User: The target is the CMP domain of the human DNA-binding protein SATB2: GLMIPVFCVVEQLDGSLEYDNREEHAEFVLVRKDVLFSQLVETALLALGYSHSSAAQAQGIIKLGRWNPLPLSYVTDAPDATVADMLQDVYHVVTLKIQLQS

The starting binder is an antibody Fv: VH: EVQLVESGGGLVQPGGSLRLSCAASGFTISKLSMNWVRQAPGKGLEWVGEIRNRLKSYTTHYAESVKGRFTISRDDSKNSLYLQMNSLKTEDTAVYYCARLASKNFSDLLSAGMDHPWGQGTTVTVSS VL: DIVMTQTPLSLSVTPGQPASISCKSSQSVMNKFGIEALNWVLQKPGQSPQRLIYEASYRDSGVPDRFSGSGSGTDFTLKISRVEAEDVGVYYCMQSKSLVTFGQGTKLEIK

Computed backbone of the complex, before any changes:
């Protein structure tokens, strides 16, 4: 189809509590294949119902299978890379960890 | 059948030029880093250079011994890899292989255990 | 450049006996993904090279289980538990963490 399911785990929601604030929101998000990879985090958060300001400020870490998690900037140099370019062959073992800013 | 086939080798004089080709079949190279490796008569394997995929901007890297003289290119639509060799020296005499060698790109890490083929090689002789 | 140093450069082994080849790198070959980017390649007489071991310890499909790789960081070993006549050839270690470099090769012969 036109979409790729991305498993998203959103952490550290607004709550300004002690370390044990466990606001993790884990959900598959359908993302259009032609979305730019650089826009993945913002796109996913908007689809999950977060505000535009929260979505614009969040940072993402991508984890592939058993390998080390990496910042999204580590995995491509191409500004025109799409979600399909990066994830089409690996989405079933990818977790996108999204850290919201306060 | 996963296969790499080199062609274009031959006899050339010092200072001359030669262009090698490598055709892949049975698998697609567009998401892979591809390499040239050479072996001088009676010697070990020597890495010549690599070309990364589109998502790494087709970046190339070369061994110091060939830098400035050799250029690697690829045509993903033809599933092919090329080596342009200029200012050839007698030391460049070798069998030249194209090869995948390793899974270096994020999008192909899951295929690390799949075939990493080498071609049969093409012979370049640089002699007066 | 990461320099790969193999020892020994030549081995002569009685059939059925074990063989061991050492490969040392001048710096760590662990890449950003946490993978030991260390391969073992065999070139049999008159043939193109073929990969035997990837990620330091994983055998390629079709490679007999008498071959095993181990090691981490800068020290790696290829072992053959019982050498057979078909194992003759030159063995190379190869790193792919930073560019690609090969060891000098270890020639394995049968006594």
């Amino acid at each position: 189809g036109l979409m790729i399911p991305v498993f998203c785990v959103v952490e550290q929601l607004d709550g300004s509590l002690e370390y044990d604030n466990r606001e993790e929101h884990a959900e598959f998000v359908l993302v259009r294949k032609d979305v730019l990879f650089s826009q993945l985090v913002e796109t996913a958060l908007l689809a999950l119902g977060y505000s535009h300001s929260s979505a614009a400020q969040a940072q993402g870490i991508i984890k592939l299978g058993r390998w080390n998690p990496l910042p999204l900037s580590y995995v491509t140099d191409a500004p025109d890379a799409t979600v399909a370019d990066m994830l089409q062959d690996v989405y079933h073992v990818v977790t996108l960890k999204i850290q919201l800013q306060s | 059948e996963v296969q790499l086939v080199e062609s274009g080798g031959g006899l050339v004089q010092p200072g001359g030029s030669l262009r090698l080709s490598c055709a892949a079949s049975g698998f697609t190279i567009s998401k892979l880093s591809m390499n040239w490796v050479r072996q001088a008569p009676g010697k070990g394997l020597e890495w010549v250079g690599e070309i990364r995929n589109r998502l790494k901007s087709y970046t190339t890297h070369y061994a110091e011994s060939v830098k400035g003289r050799f250029t690697i290119s690829r045509d993903d639509s033809k599933n092919s890899l090329y080596l342009q060799m200029n200012s050839l020296k007698t030391e460049d005499t070798a069998v030249y292989y194209c090869a995948r060698l390793a899974s270096k790109n994020f999008s192909d890490l899951l295929s690390a255990g799949m075939d990493h083929p080498w071609g049969q090689g093409t012979t370049v002789t640089v002699s007066s | 450049d990461i320099v790969m140093t193999q020892t020994p450069l030549s081995l002569s082994v009685t059939p059925g006996q074990p063989a061991s080849i050492s490969c040392k790198s001048s710096q760590s070959v662990m890449n950003k993904f946490g993978i030991e980017a260390l391969n073992w390649v065999l070139q049999k007489p008159g043939q193109s090279p073929q990969r035997l071991i990837y990620e330091a310890s994983y055998r390629d499909s079709g490679v007999p289980d008498r071959f095993s790789g181990s090691g981490s960081g800068t020290d790696f070993t290829l072992k053959i538990s019982r050498v057979e006549a078909e194992d003759v050839g030159v063995y190379y270690c190869m790193q792919s963490k930073s560019l690609v470099t090969f060891g000098q090769g270890t020639k394995l012969e049968i006594k």

Where do they meet?

Advisor: All structures and binding effects here are computed predictions, not laboratory measurements. Binder residues carry HC or LC, for heavy or light chain, while unprefixed residues are the target's. Numbering runs sequentially along each chain.

The HC CDR3 and LC CDR1 loops cover a hydrophobic patch including L64, W67, L70, V75, M86 and V90. Around it, salt bridges join HC K31 to D89, HC R54 to D80 and D85, HC K56 to D77, and LC E55 to R66.

User: Would the HC K56N + LC Y58W variant hurt the binder's grip?

Advisor: Yes, it probably weakens predicted binding. HC N56 gives up the D77 salt bridge, though HC S57 gains a hydrogen bond there. LC W58, like the tyrosine, only grazes R66. Packing on L64 and M86 also thins.

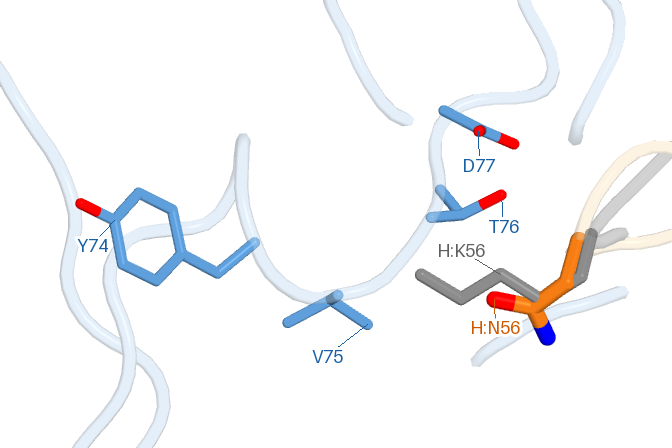
HC K56N near V75 and D77, with the old side chain gray, the new one orange and target residues blue. Only one of the repeated predictions is pictured each time, with dashes for its possible hydrogen bonds; some don't hold up in repeat predictions, and the text doesn't count them.

User: Does HC L55V + LC F33L make a stronger partner than the running best?

Advisor: No, a far weaker one is predicted. HC L55 originally rests against A81, D85 and M86, and LC F33 against W67 and L70. Smaller side chains may underfill both spots, but no reliable pose emerges to confirm that.

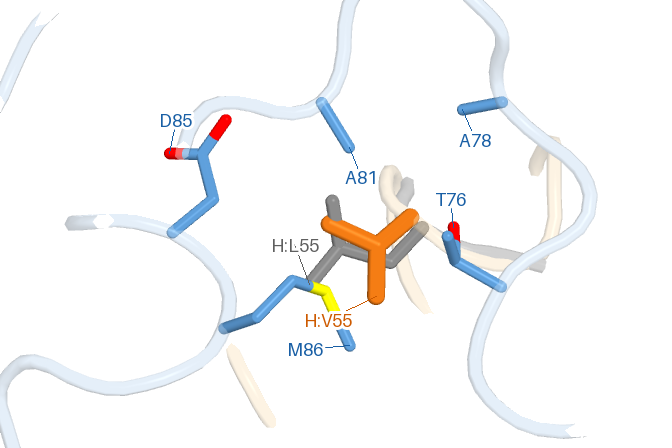
HC L55V beside A81, D85 and M86.

User: How does LC I35H + LC L99P affect recognition?

Advisor: Predicted recognition suffers. LC H35 keeps isoleucine's packing on W67 and adds a hydrogen bond, but the HC K56 bridge to D77 and LC K32 bond to N68 disappear. LC position 99 has no stable contact either way, so any harm from proline is presumably indirect.

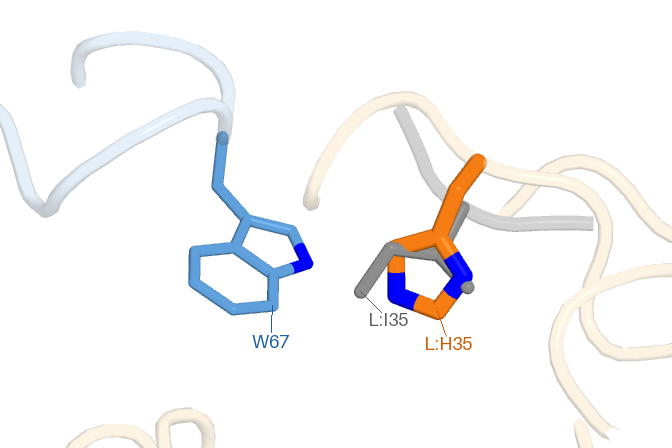
LC I35H beside W67.

User: Would I regret ordering HC S107M + LC G34N?

Advisor: Probably; modelled binding looks worse, with some doubt. Both positions go from glancing contact to packing, HC M107 on M86 and LC N34 on N68. However, neighbouring HC CDR3 residues lose contacts with M86, W67 and V90, which suggests crowding.

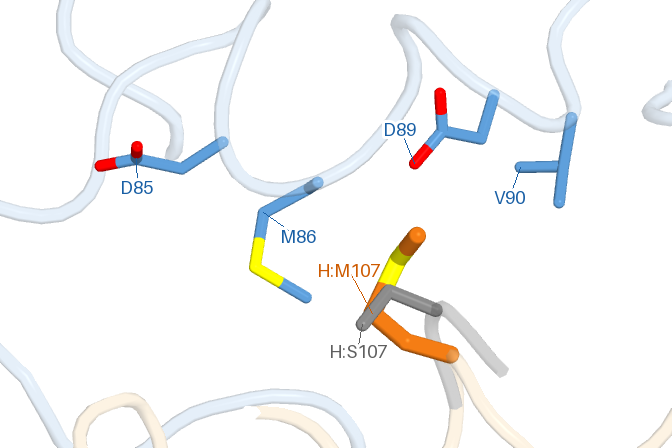
HC S107M near D85, M86 and V90.

User: Does HC R54Y + HC L55N + HC F106L + LC I35E compromise recognition?

Advisor: Yes, predicted recognition is far worse. The swaps remove the arginine bridging D80 and D85, shrink the side chain lying on I62, L64, V75 and M86, and turn two hydrophobic contact residues polar. The new pose is too uncertain to apportion blame.

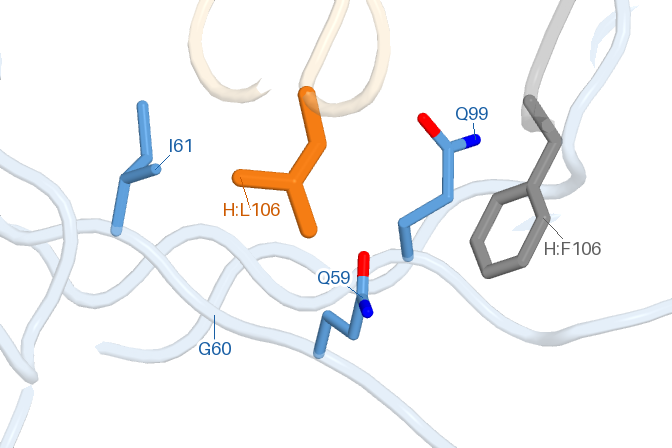
HC F106L near Q59, G60, I61 and Q99, with the old binder laid onto the new pose.

User: Relative to the running best, would HC F106V + LC K32I raise or lower binding?

Advisor: Neither; expected binding stays about level. HC V106 holds L64 and V75 but lets go of I62 and M86. LC I32 keeps its backbone bond to N68 and trades a hydrogen bond to Y74 for packing on L70, which may compensate.

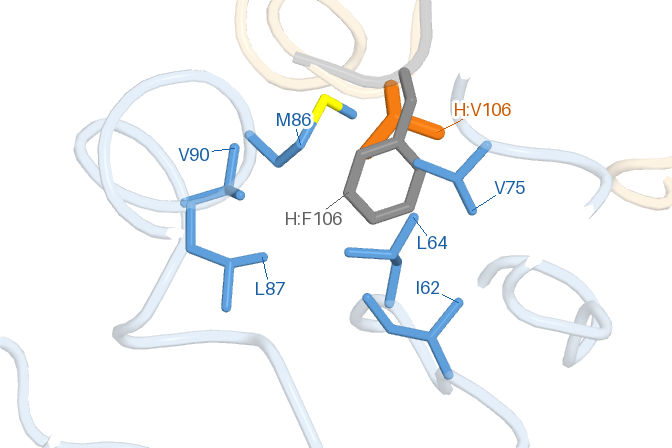
HC F106V among I62, L64, V75 and M86.

User: Would HC S107F + HC L109M loosen the grip?

Advisor: No, predicted binding holds steady, so the start remains the running best. HC F107 packs against M86, which serine only brushes, while HC M109 keeps W67 and loses L64. HC R54 loses both salt bridges as HC R52 gains one to D77, so the changes may cancel.

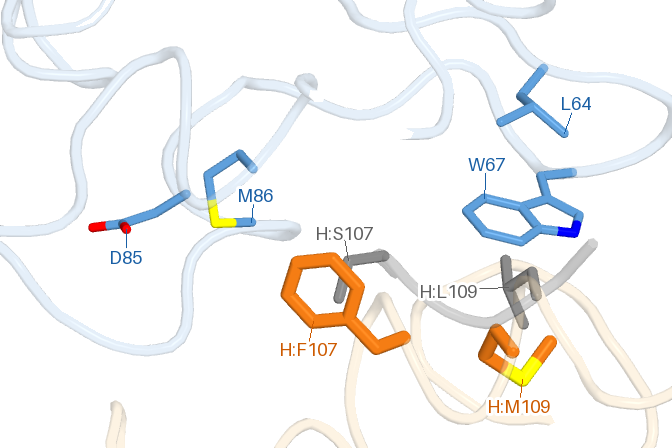
HC S107F + HC L109M near L64, W67 and M86.

User: Does HC K56E + HC S107N give the target a stronger partner?

Advisor: Yes, a stronger one is predicted, and both swaps carry forward. HC E56 loses the D77 bridge, and HC N107 still only skims D85 and M86. HC L55 trades M86 and two backbone bonds for packing on A78 and D80, and HC K31 bonds to the D85 backbone. The HC CDR2 loop may settle differently, but the contacts don't clearly explain the gain.

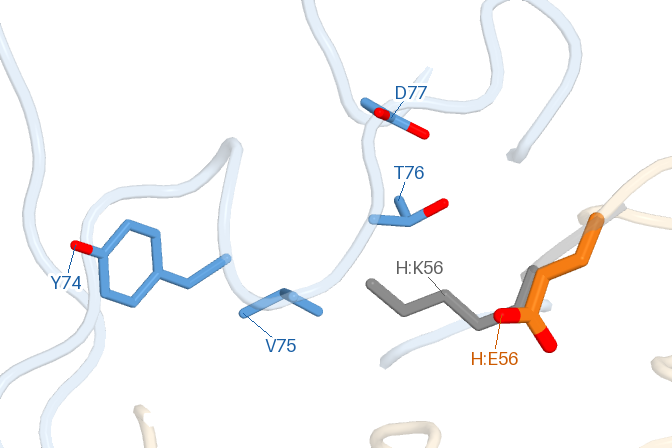
HC K56E near T76 and D77.

User: What does HC L109M + HC M114E do to recognition?

Advisor: Computed recognition improves, and both swaps join the running best. HC position 109 lies against W67 before and after, and HC position 114 has no lasting contact in either form. LC I35 gains packing on R66, but otherwise the contacts offer little explanation.

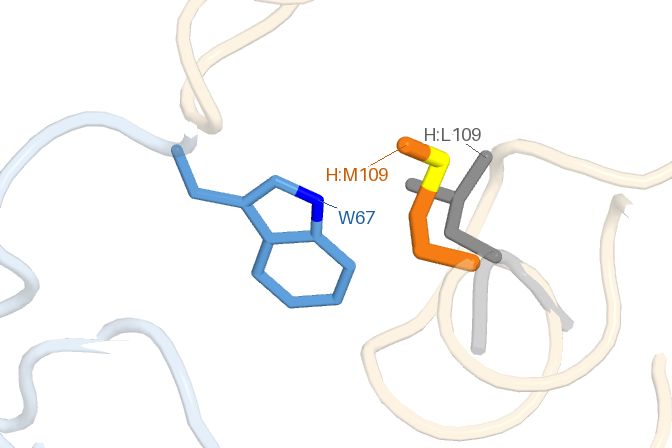
HC L109M beside W67.

User: Is HC S33T + HC N107F + HC G113S + LC I35V an order I'd regret?

Advisor: No, predicted binding improves slightly, and all four swaps are kept. HC F107 turns a faint touch on M86 into packing, a natural pairing of aromatic ring and methionine, and HC F106 gains V90. The shorter LC V35 draws back from R66 and W67, and HC R54 loses D85. HC positions 33 and 113 still make no steady contact. No single swap can take the credit.

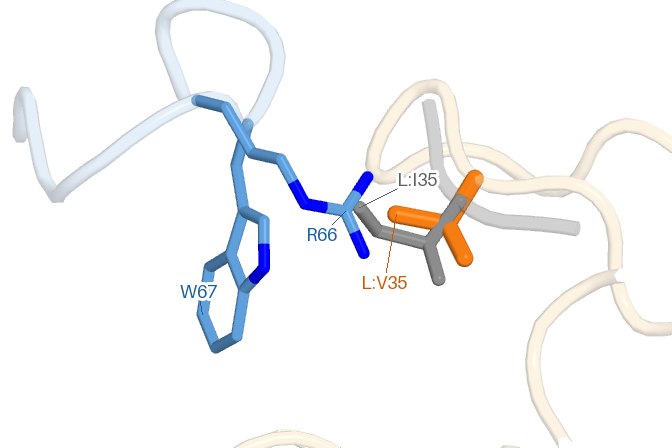
LC I35V beside R66 and W67.

User: Does HC L55M + HC M109S compromise recognition?

Advisor: Yes, severely, according to the prediction. HC M55 only brushes A78 and A81, where leucine packs. HC S109 still meets W67, but HC F106 loses L64 and W67, suggesting a looser hydrophobic core.

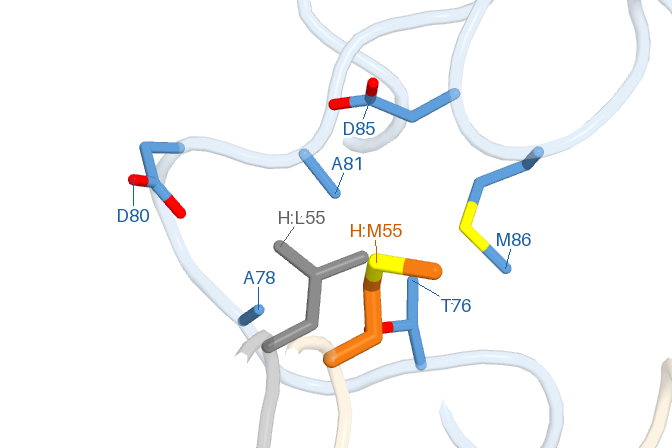
HC L55M near A78, A81 and M86.

User: Would HC F107I + HC M109L be expected to raise or lower binding?

Advisor: Lower it greatly, as modelled. The pose shifts, with HC I107 on V75 and T76 instead of M86. HC L109 adds L64 to W67, but HC F106 loses V75 and M86. Leucine at HC 109 serves in earlier running bests, so the branched isoleucine is a suspect, though it isn't tested alone.

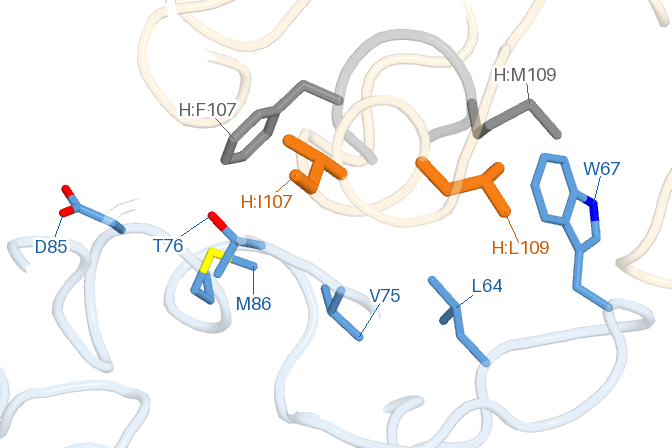
HC F107I + HC M109L among L64, W67, V75 and M86.

User: Would HC L55Y + HC F106I hurt the grip?

Advisor: Yes, predicted binding falls sharply. HC Y55 loses A78 but adds M86 packing and hydrogen bonds to T76 and D85. HC I106 keeps L64 and V75 while losing W67, M86 and V90, and LC Y58 releases R66. Since valine is tolerated at HC 106 in an earlier variant, the bulky tyrosine may share the blame.

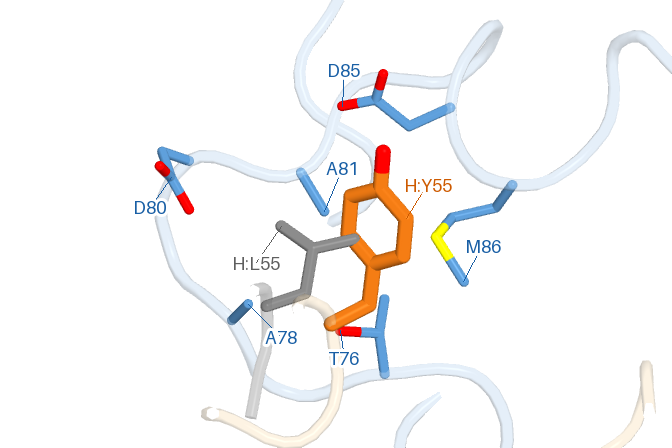
HC L55Y near A78, A81, D85 and M86.

User: Is HC N53Y + HC S111A + HC S113G + LC V35K a stronger partner than the running best?

Advisor: No, it is predicted to be equivalent, and isn't kept. HC Y53 just reaches M86, LC K35 loses valine's faint contact with R66 and W67, and HC positions 111 and 113 stay clear of the target. These swaps may be too peripheral to matter much.

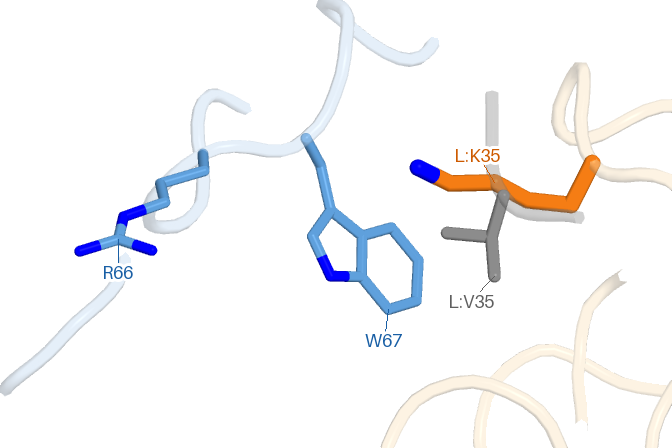
LC V35K near R66 and W67.

User: How well does the binder recognise the target with LC K32M + LC V35Y?

Advisor: Modelled recognition suffers badly. LC M32 still packs on Y74 and gains P71 and a backbone bond to N68, but loses lysine's hydrogen bond to the Y74 backbone. LC Y35 sits against W67, which valine only grazes. Meanwhile HC L55 leaves A78 and A81, and HC R54 switches from D80 to D85, so the added bulk may tilt the binder.

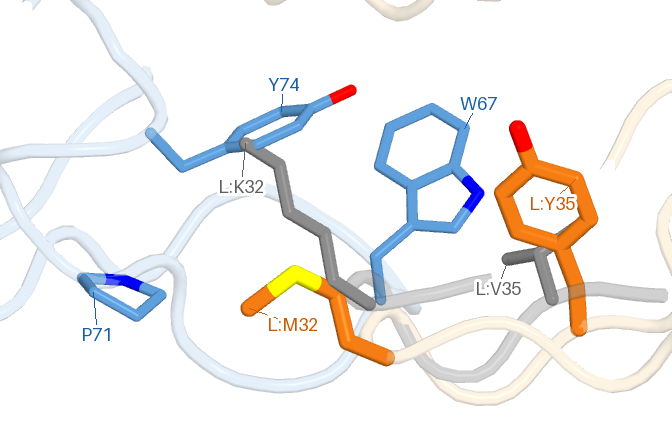
LC K32M + LC V35Y near W67, P71 and Y74, with the old binder laid onto the new pose.

User: Which design comes out best overall?

Advisor: The one carrying HC S33T + HC K56E + HC S107F + HC L109M + HC G113S + HC M114E + LC I35V, predicted to bind far better than the start: VH: EVQLVESGGGLVQPGGSLRLSCAASGFTISKLTMNWVRQAPGKGLEWVGEIRNRLESYTTHYAESVKGRFTISRDDSKNSLYLQMNSLKTEDTAVYYCARLASKNFFDMLSASEDHPWGQGTTVTVSS VL: DIVMTQTPLSLSVTPGQPASISCKSSQSVMNKFGVEALNWVLQKPGQSPQRLIYEASYRDSGVPDRFSGSGSGTDFTLKISRVEAEDVGVYYCMQSKSLVTFGQGTKLEIK

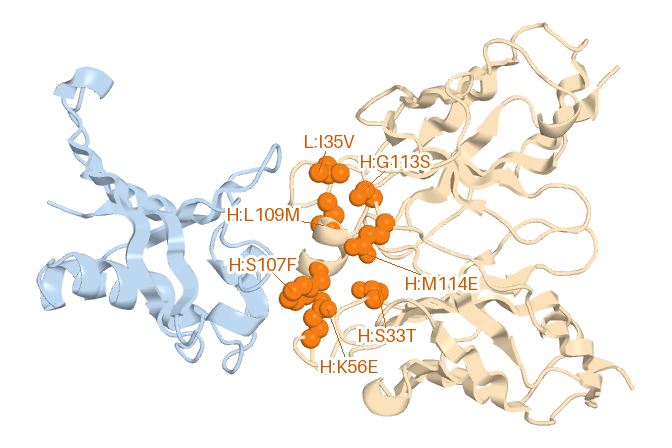
The final complex, with the target pale blue, the binder pale orange and side chains that differ from the start as orange spheres.

User: What does this target want from a binder?

Advisor: The predictions favor aromatic and aliphatic cover for its hydrophobic patch. HC F106 spans L64, W67, V75, M86 and V90, HC F107 meets M86, and HC M109, HC L110 and LC F33 surround W67. At the rim they favor polar partners: HC R54 for D80, LC E55 and LC Y58 for R66, and LC K32 for the Y74 backbone. A salt bridge to D77 appears dispensable.

They also favor keeping HC L55 against A78 and A81, since every variant replacing it fares far worse, though always alongside other swaps. They disfavor combinations that shift the pose or pull HC F106 well off the patch, even when these add new contacts.